# Fitting a helical minibinder to a HicA toxin

How does a small protein grip a surface where oily side chains sit close to charged ones? Hydrophobic groups gain from being covered, while charges pay for losing water unless they find a new partner. This site on a HicA family toxin, from a type II toxin-antitoxin system of Pseudomonadota, presents both.

Target sequence: MGNIPVLKPREVVALLEILGFTEIRQRGSHKQFRHPDGRCTTVPFHAGRDISPVLLRQIAKDIGMTVGELLKFLV

Starting minibinder: NEEEEEEEEEERELARQMLISFMKLVKAAKGNPEALRLGRLMRRAEARYRRGEISFEELVRLNRAAWRRVVRLA

Structure prediction before any mutation:
């Protein structure tokens, strides 16, 4: 099994912002992000709840990356 | 007309945002020569778009292709 970390919502938002995505809307606890080229994804933003590896994989897929590629932008 | 001018302004702003975010991605690749080449290519593509030589849709396609290459290099 690969080493896919459990990330906090703020960490995922930071990754998306580095990659050129900005929050365009929040519906309840979900933040919607969009890139100027039209790509979109959604991040659940609950205090004290981490982003699961399964959800991280879906977010990566939404923005056209693998999780491995995405994790290179941590730090 | 006013509606057409607003749409053109929005597209120009999106084109600026695409280039700005792309150049940040190039910086994240820390001097990789291919990333630097793609940065120059995207600057030229944005300039061509502003001169009316390519459409916004063409600019978006070029950005997506270059983006995917740079994320693999980072």

The 74-residue binder uses its first and third helices to reach a target loop containing Pro36 and Asp37, along with a hydrophobic patch formed by the target's Leu19, Met65 and Phe73. All structures and effects here come from computation, not from experiment. Each mutant is made from the current lead, the best binder so far, and compared with it.

## The hydrophobic patch and its surroundings

The first mutant combines L25P and V71I, and its predicted affinity is much lower. Binder Leu25 originally rests on target Phe73, and binder Val71 on target Met65 and Phe73, but the mutant cannot be placed reliably. Proline may disrupt helix 1, though this pair cannot separate the two effects.

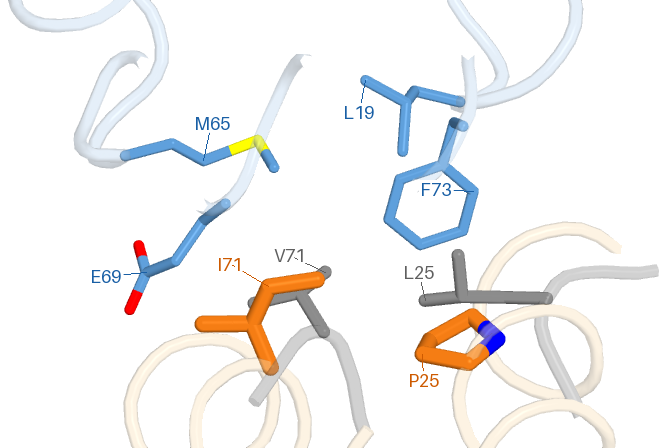
L25P and V71I near target Leu19, Met65, Glu69 and Phe73, with old side chains in gray, new ones in orange and target residues in blue. These views use one predicted model apiece and draw its polar contacts as dashes; the text goes by what most predictions agree on, which may be fewer bonds.

F56Y, in helix 3, is predicted to boost binding and gives a new lead. The phenylalanine has no lasting target contact, and the tyrosine only grazes target Pro36. The benefit may be indirect: binder Leu25, Ala28 and Val71 gain contacts with target Leu19, Phe73 and Glu69, respectively, although binder Val60 leaves target Asp37.

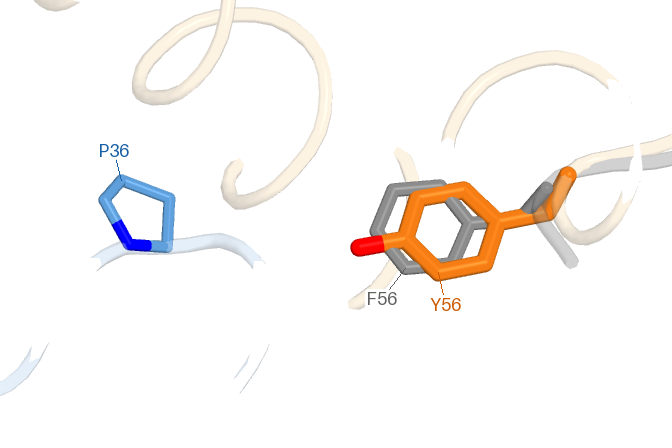
F56Y beside target Pro36.

V71I alone leaves predicted affinity about the same. The slightly larger isoleucine keeps target Met65 and Phe73 but loses Glu69, while binder Ala28 slips off target Phe73. The extra carbon brings no apparent gain, so valine stays.

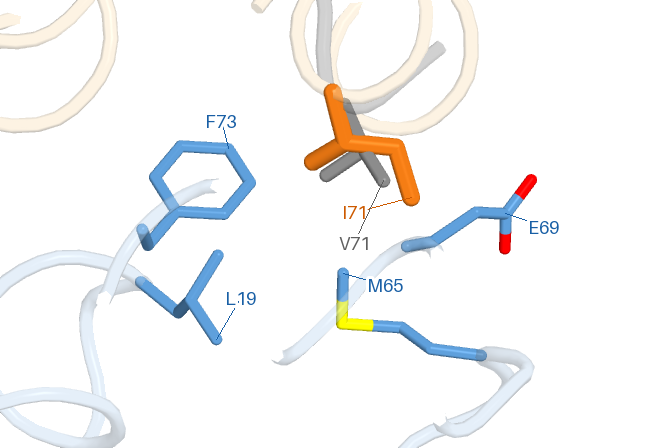
V71I with target Leu19, Met65, Glu69 and Phe73.

Pairing R72V with A74Q at the binder's C-terminal end makes little difference to predicted binding. Valine gives up the arginine's salt bridge to target Glu69, while glutamine keeps the alanine's contact with target Phe73 and adds Lys72. The effects may cancel or both be small, and neither substitution is kept.

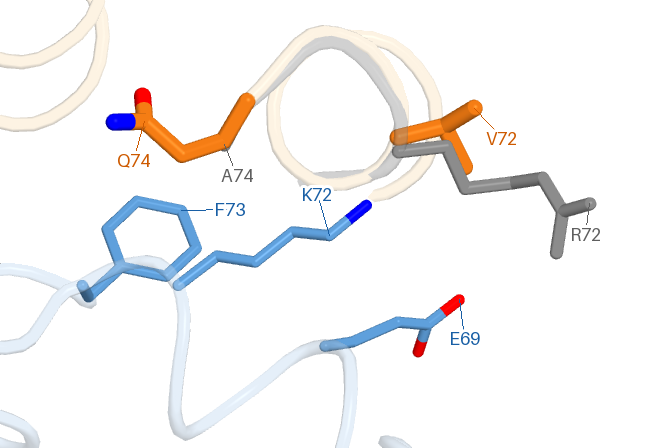
R72V and A74Q with target Glu69, Lys72 and Phe73.

With N63Y in helix 3, predicted affinity is lower. The asparagine hardly reaches target His35, whereas tyrosine hydrogen-bonds to it and lies against both it and target Asp37. Binder Val71 meanwhile loses target Glu69, suggesting that making room for the ring has a cost elsewhere.

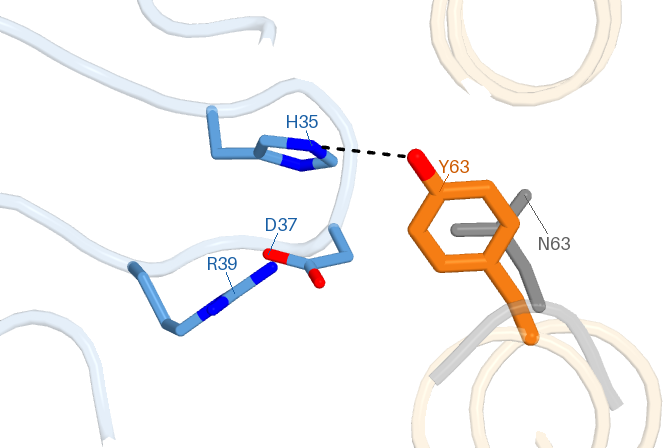
N63Y beside target His35, Asp37 and Arg39.

V71W is predicted to diminish binding sharply. Valine fits against target Met65, Glu69 and Phe73, but no dependable bound arrangement emerges with tryptophan. Since isoleucine is tolerated, the likely problem is the bulk of the indole ring.

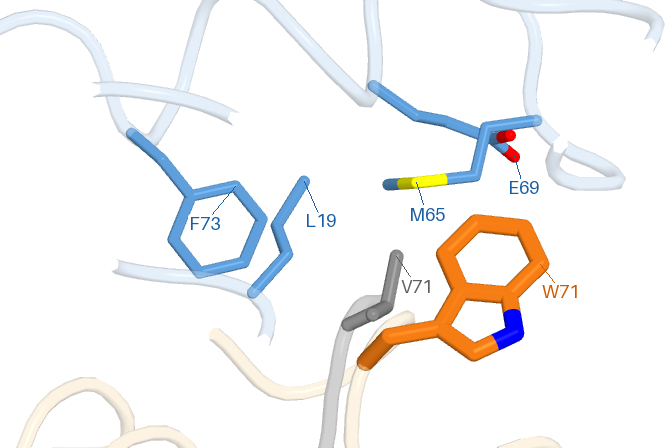
V71W with target Leu19, Met65, Glu69 and Phe73.

Predicted affinity is far lower for L25N, in helix 1. Leucine covers target Leu19 and Phe73, and the asparagine mutant finds no convincing way to dock. A shorter, polar amide is probably a poor partner for side chains that offer it no hydrogen bonds.

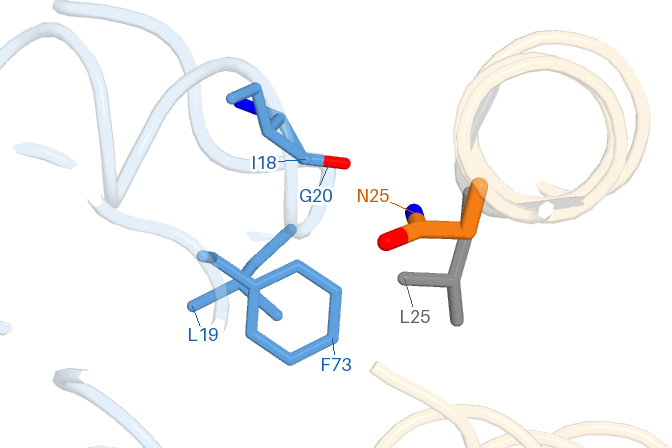
L25N, overlaid on the earlier design's pose, near target Ile18, Leu19, Gly20 and Phe73.

## Around the contact face

E10R, early in helix 1, is predicted to boost binding and joins F56Y in the current lead. Neither side chain touches the target consistently, although binder Val60 regains target Asp37. Arginine might ease repulsion within the binder's long glutamate stretch, but the contacts do not establish a cause.

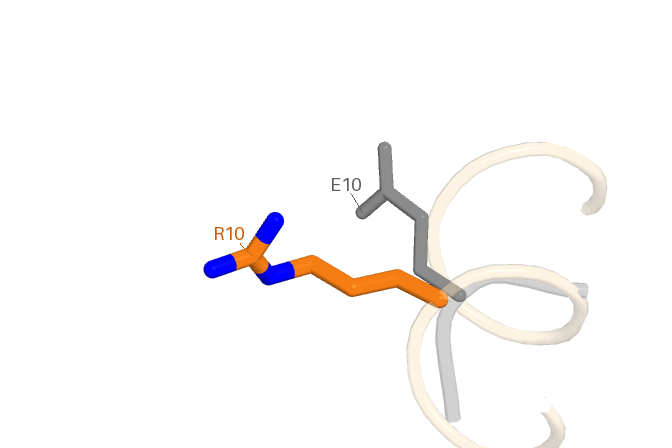
E10R, with no target residue close enough to draw.

Trimming a helix 1 side chain with I20V has no appreciable effect on predicted affinity. Neither residue keeps contact with the target. Binder Val60 loses target Asp37, and binder Arg68 loses its hydrogen bond to the backbone of target Gly64, apparently at little cost. Isoleucine stays.

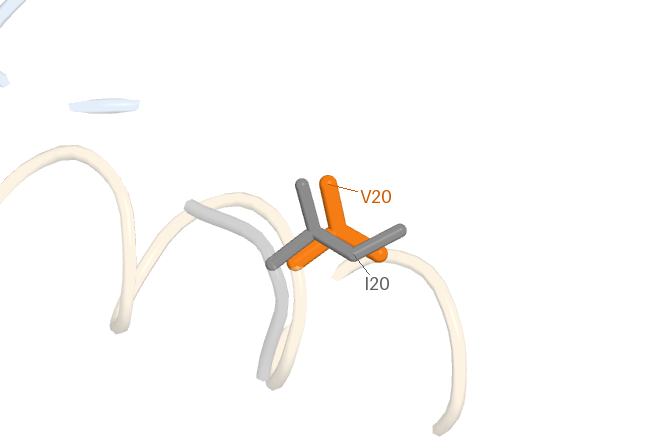
I20V, with no target residue in range.

Together, Y49F and V71I are predicted to diminish binding. Binder position 49, in helix 2, stays clear of the target either way. Position 71 keeps target Met65 and trades Glu69 for Phe73, which binder Ala28 loses. V71I was neutral in an earlier lead, so the missing tyrosine hydroxyl is a suspect, but Y49F is never tested alone.

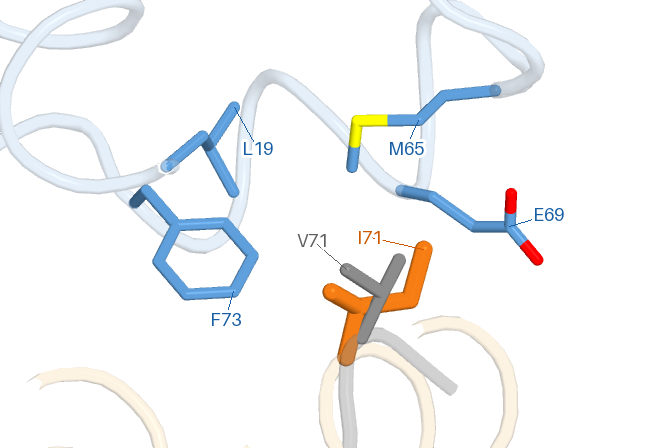
The V71I substitution of this pair, with target Leu19, Met65, Glu69 and Phe73.

A66Y gives a much lower predicted affinity. Neither residue engages the target steadily, yet binder Val60, Arg64 and Val71 lose their packing against target Asp37, Arg39 and Glu69, respectively. All three lie on helix 3, so a large ring replacing a methyl group may displace that helix.

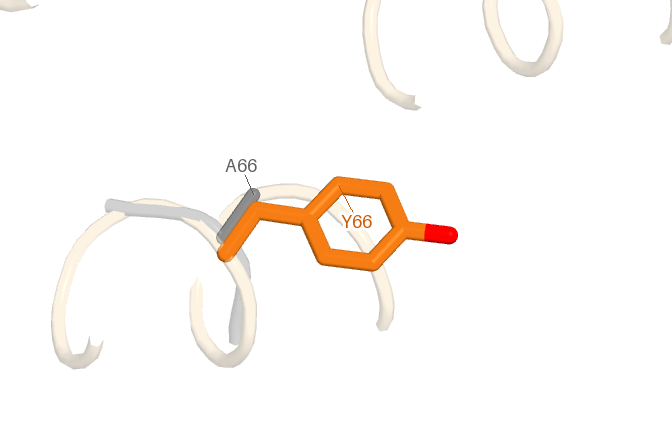
A66Y, with no target residue near enough to show.

## Across the loop and the patch

R64F is predicted to diminish binding greatly. Binder Arg64 forms a salt bridge with target Asp37 while lying against the like-charged target Arg39. Phenylalanine keeps that packing without the repulsion but loses the bridge, and binder Leu14 and Val60 come off the target loop. Pairing with the aspartate seems to outweigh the nearby positive charge.

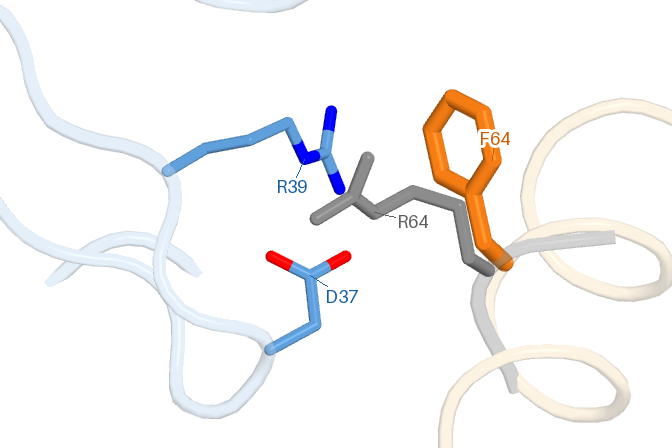
R64F beside target Asp37 and Arg39.

For L25I, predicted affinity is far lower. Isoleucine holds target Leu19 but misses Phe73, as does binder Ala28. Binder Trp67 and Arg68 lose hydrogen bonds to the target backbone, and new ones to target His35 and Asp37 do not compensate. As the two residues are isomers, shape appears to matter here as well as hydrophobicity.

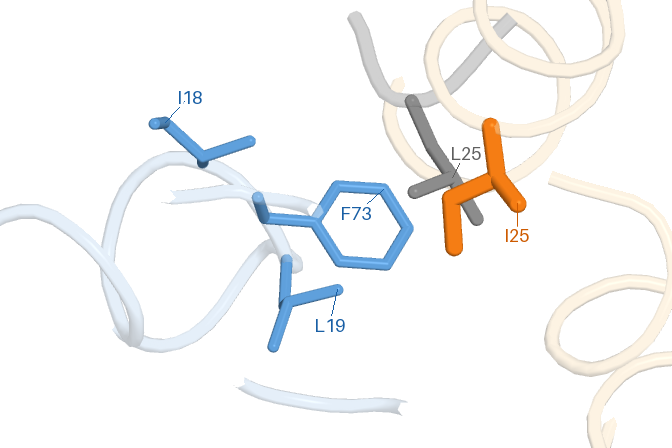
L25I with target Ile18, Leu19 and Phe73.

Combining I20V and N63Y is predicted to diminish binding severely. Binder position 20 remains off the interface, and the tyrosine again reaches target His35 and Asp37. Binder Leu25, Ala28 and Val60 lose target Leu19, Phe73 and Asp37, respectively. The earlier single substitutions point to tyrosine as the likelier cause.

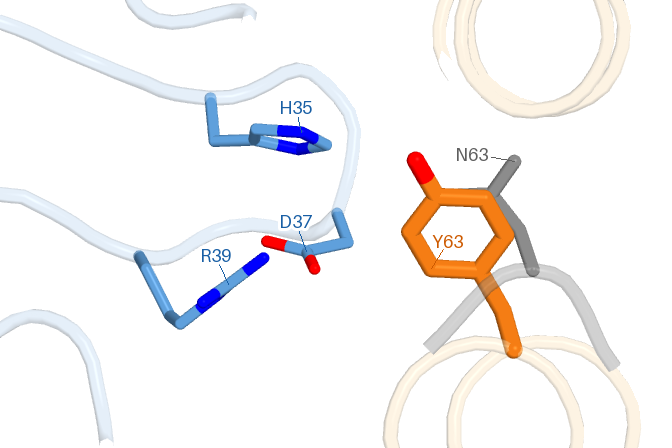
The N63Y substitution of this pair, with target His35, Asp37 and Arg39.

The mutant carrying W67Y and R68T has a much lower predicted affinity. In the current lead, Trp67 spans target Leu19, Arg39 and Met65 and hydrogen-bonds to that leucine's backbone. Binder Arg68 bonds to the backbone of target Gly64 and pairs with target Glu69. The smaller replacements may be unable to cover these distances, but the mutant's placement is too uncertain to tell, and neither can be blamed alone.

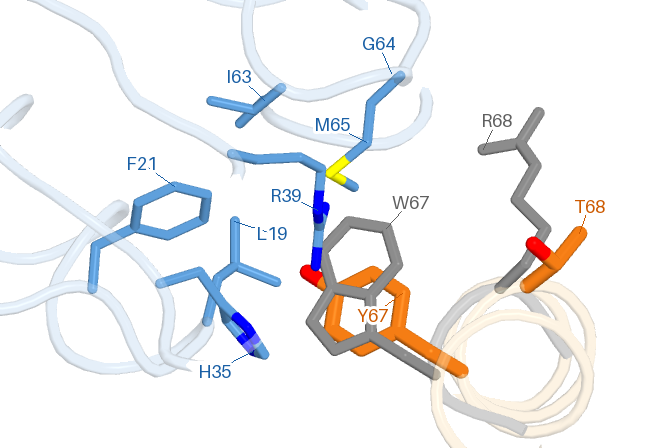
W67Y and R68T among target residues including Leu19, Arg39, Gly64 and Met65.

Predicted binding is essentially unchanged by R72H. Arginine only brushes target Glu69 in this lead, while histidine hydrogen-bonds to it. Binder Arg68 loses its bond to target Gly64, perhaps an even exchange, and the histidine is not carried forward.

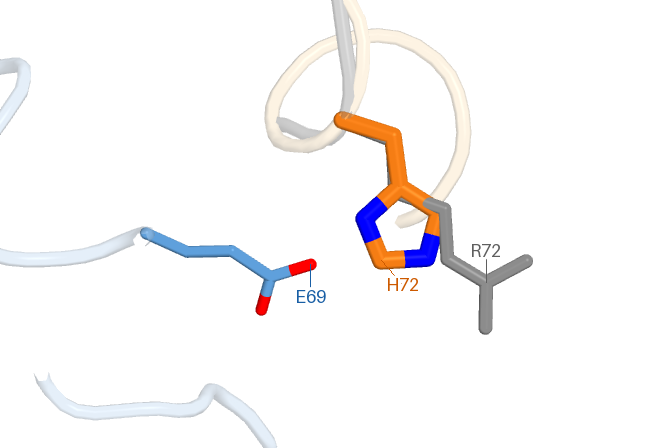
R72H beside target Glu69.

## Facing the target's Pro36 loop

Q17A and M18L, neighbors in helix 1, are together predicted to boost binding, and both enter the current lead. Position 17 still touches target Pro36, and position 18 still meets target Pro36 and Asp37, while binder Leu14 loses the proline. These contacts do not explain the gain, though compact nonpolar groups may fit the proline ring more neatly.

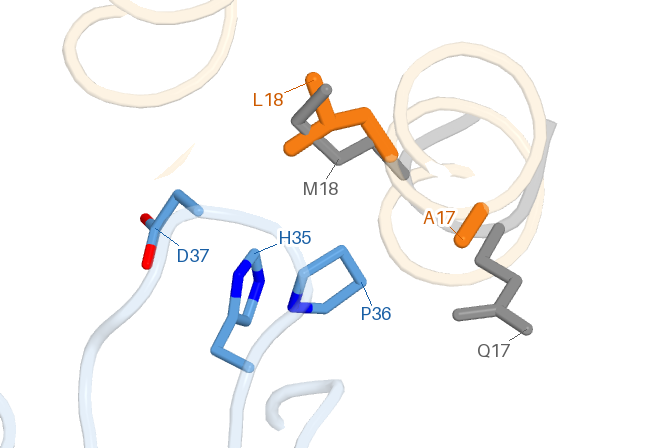
Q17A and M18L with target His35, Pro36 and Asp37.

The reversal L18M lowers predicted affinity. Both side chains lie against target Pro36 and Asp37, so leucine's advantage may come from its shape or lower flexibility. This isolates a benefit of binder Leu18 when Ala17 is present, while leaving the alanine's own contribution open.

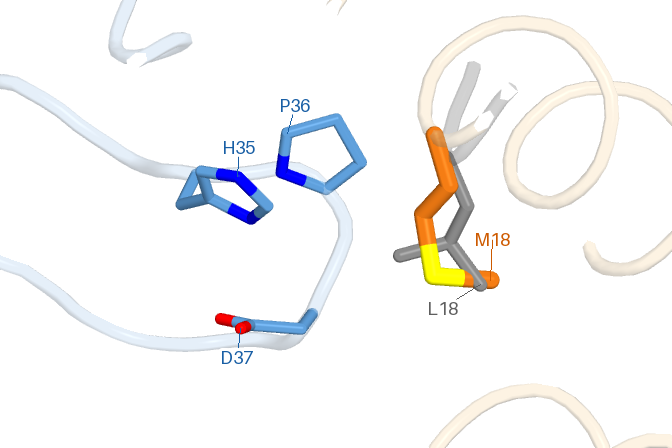
L18M with target His35, Pro36 and Asp37.

Made in this lead, N63Y is predicted to diminish binding steeply. Tyrosine again replaces a faint touch on target His35 with a hydrogen bond, and presses against His35 and Asp37. However, binder Ser21 leaves target Gly20, and binder Trp67 loses its bond to the backbone of target Leu19. Every mutant with this tyrosine sheds contacts elsewhere, consistent with a ring too large for the position.

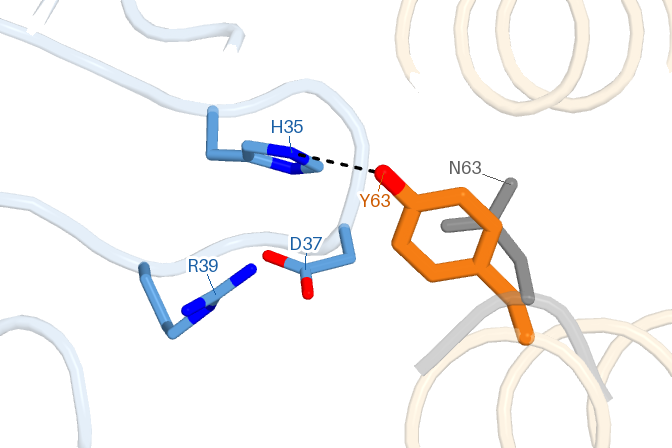
N63Y near target His35, Asp37 and Arg39.

## The interface as a whole

The best design carries E10R, Q17A, M18L and F56Y, and its predicted affinity is much higher than that of the starting binder.

Final sequence: NEEEEEEEERERELARALLISFMKLVKAAKGNPEALRLGRLMRRAEARYRRGEISYEELVRLNRAAWRRVVRLA

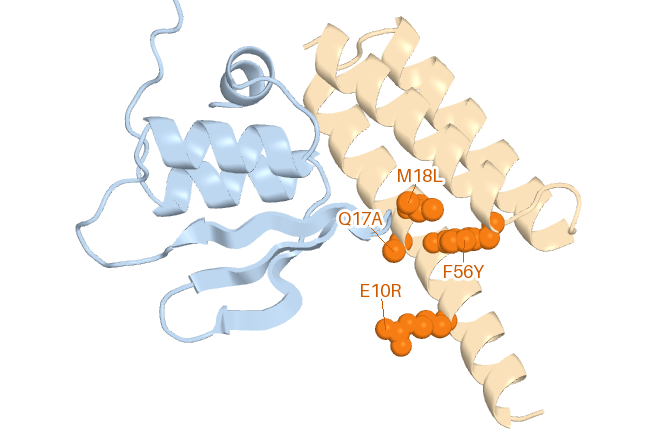
The final complex, with the target in pale blue, the binder in pale orange and side chains that differ from the start as orange spheres.

At the target's hydrophobic patch, the predictions favor a close match in shape: leucine at binder position 25 across target Leu19 and Phe73, and valine or isoleucine at position 71 against target Met65. They also favor keeping binder Trp67 and Arg68, which are tested only as a pair. At the target loop, they favor leucine at binder position 18, alongside Ala17, and arginine at position 64 to pair with target Asp37. Binder Arg10 and Tyr56 appear to help indirectly, while position 72 tolerates change.

The predictions disfavor polar or beta-branched replacements at binder position 25, and probably proline too, along with large aromatic rings at positions 63, 66 and 71 and the loss of the charge at position 64. On this surface, they favor preserving the overall fit over adding a hydrogen bond that disturbs it.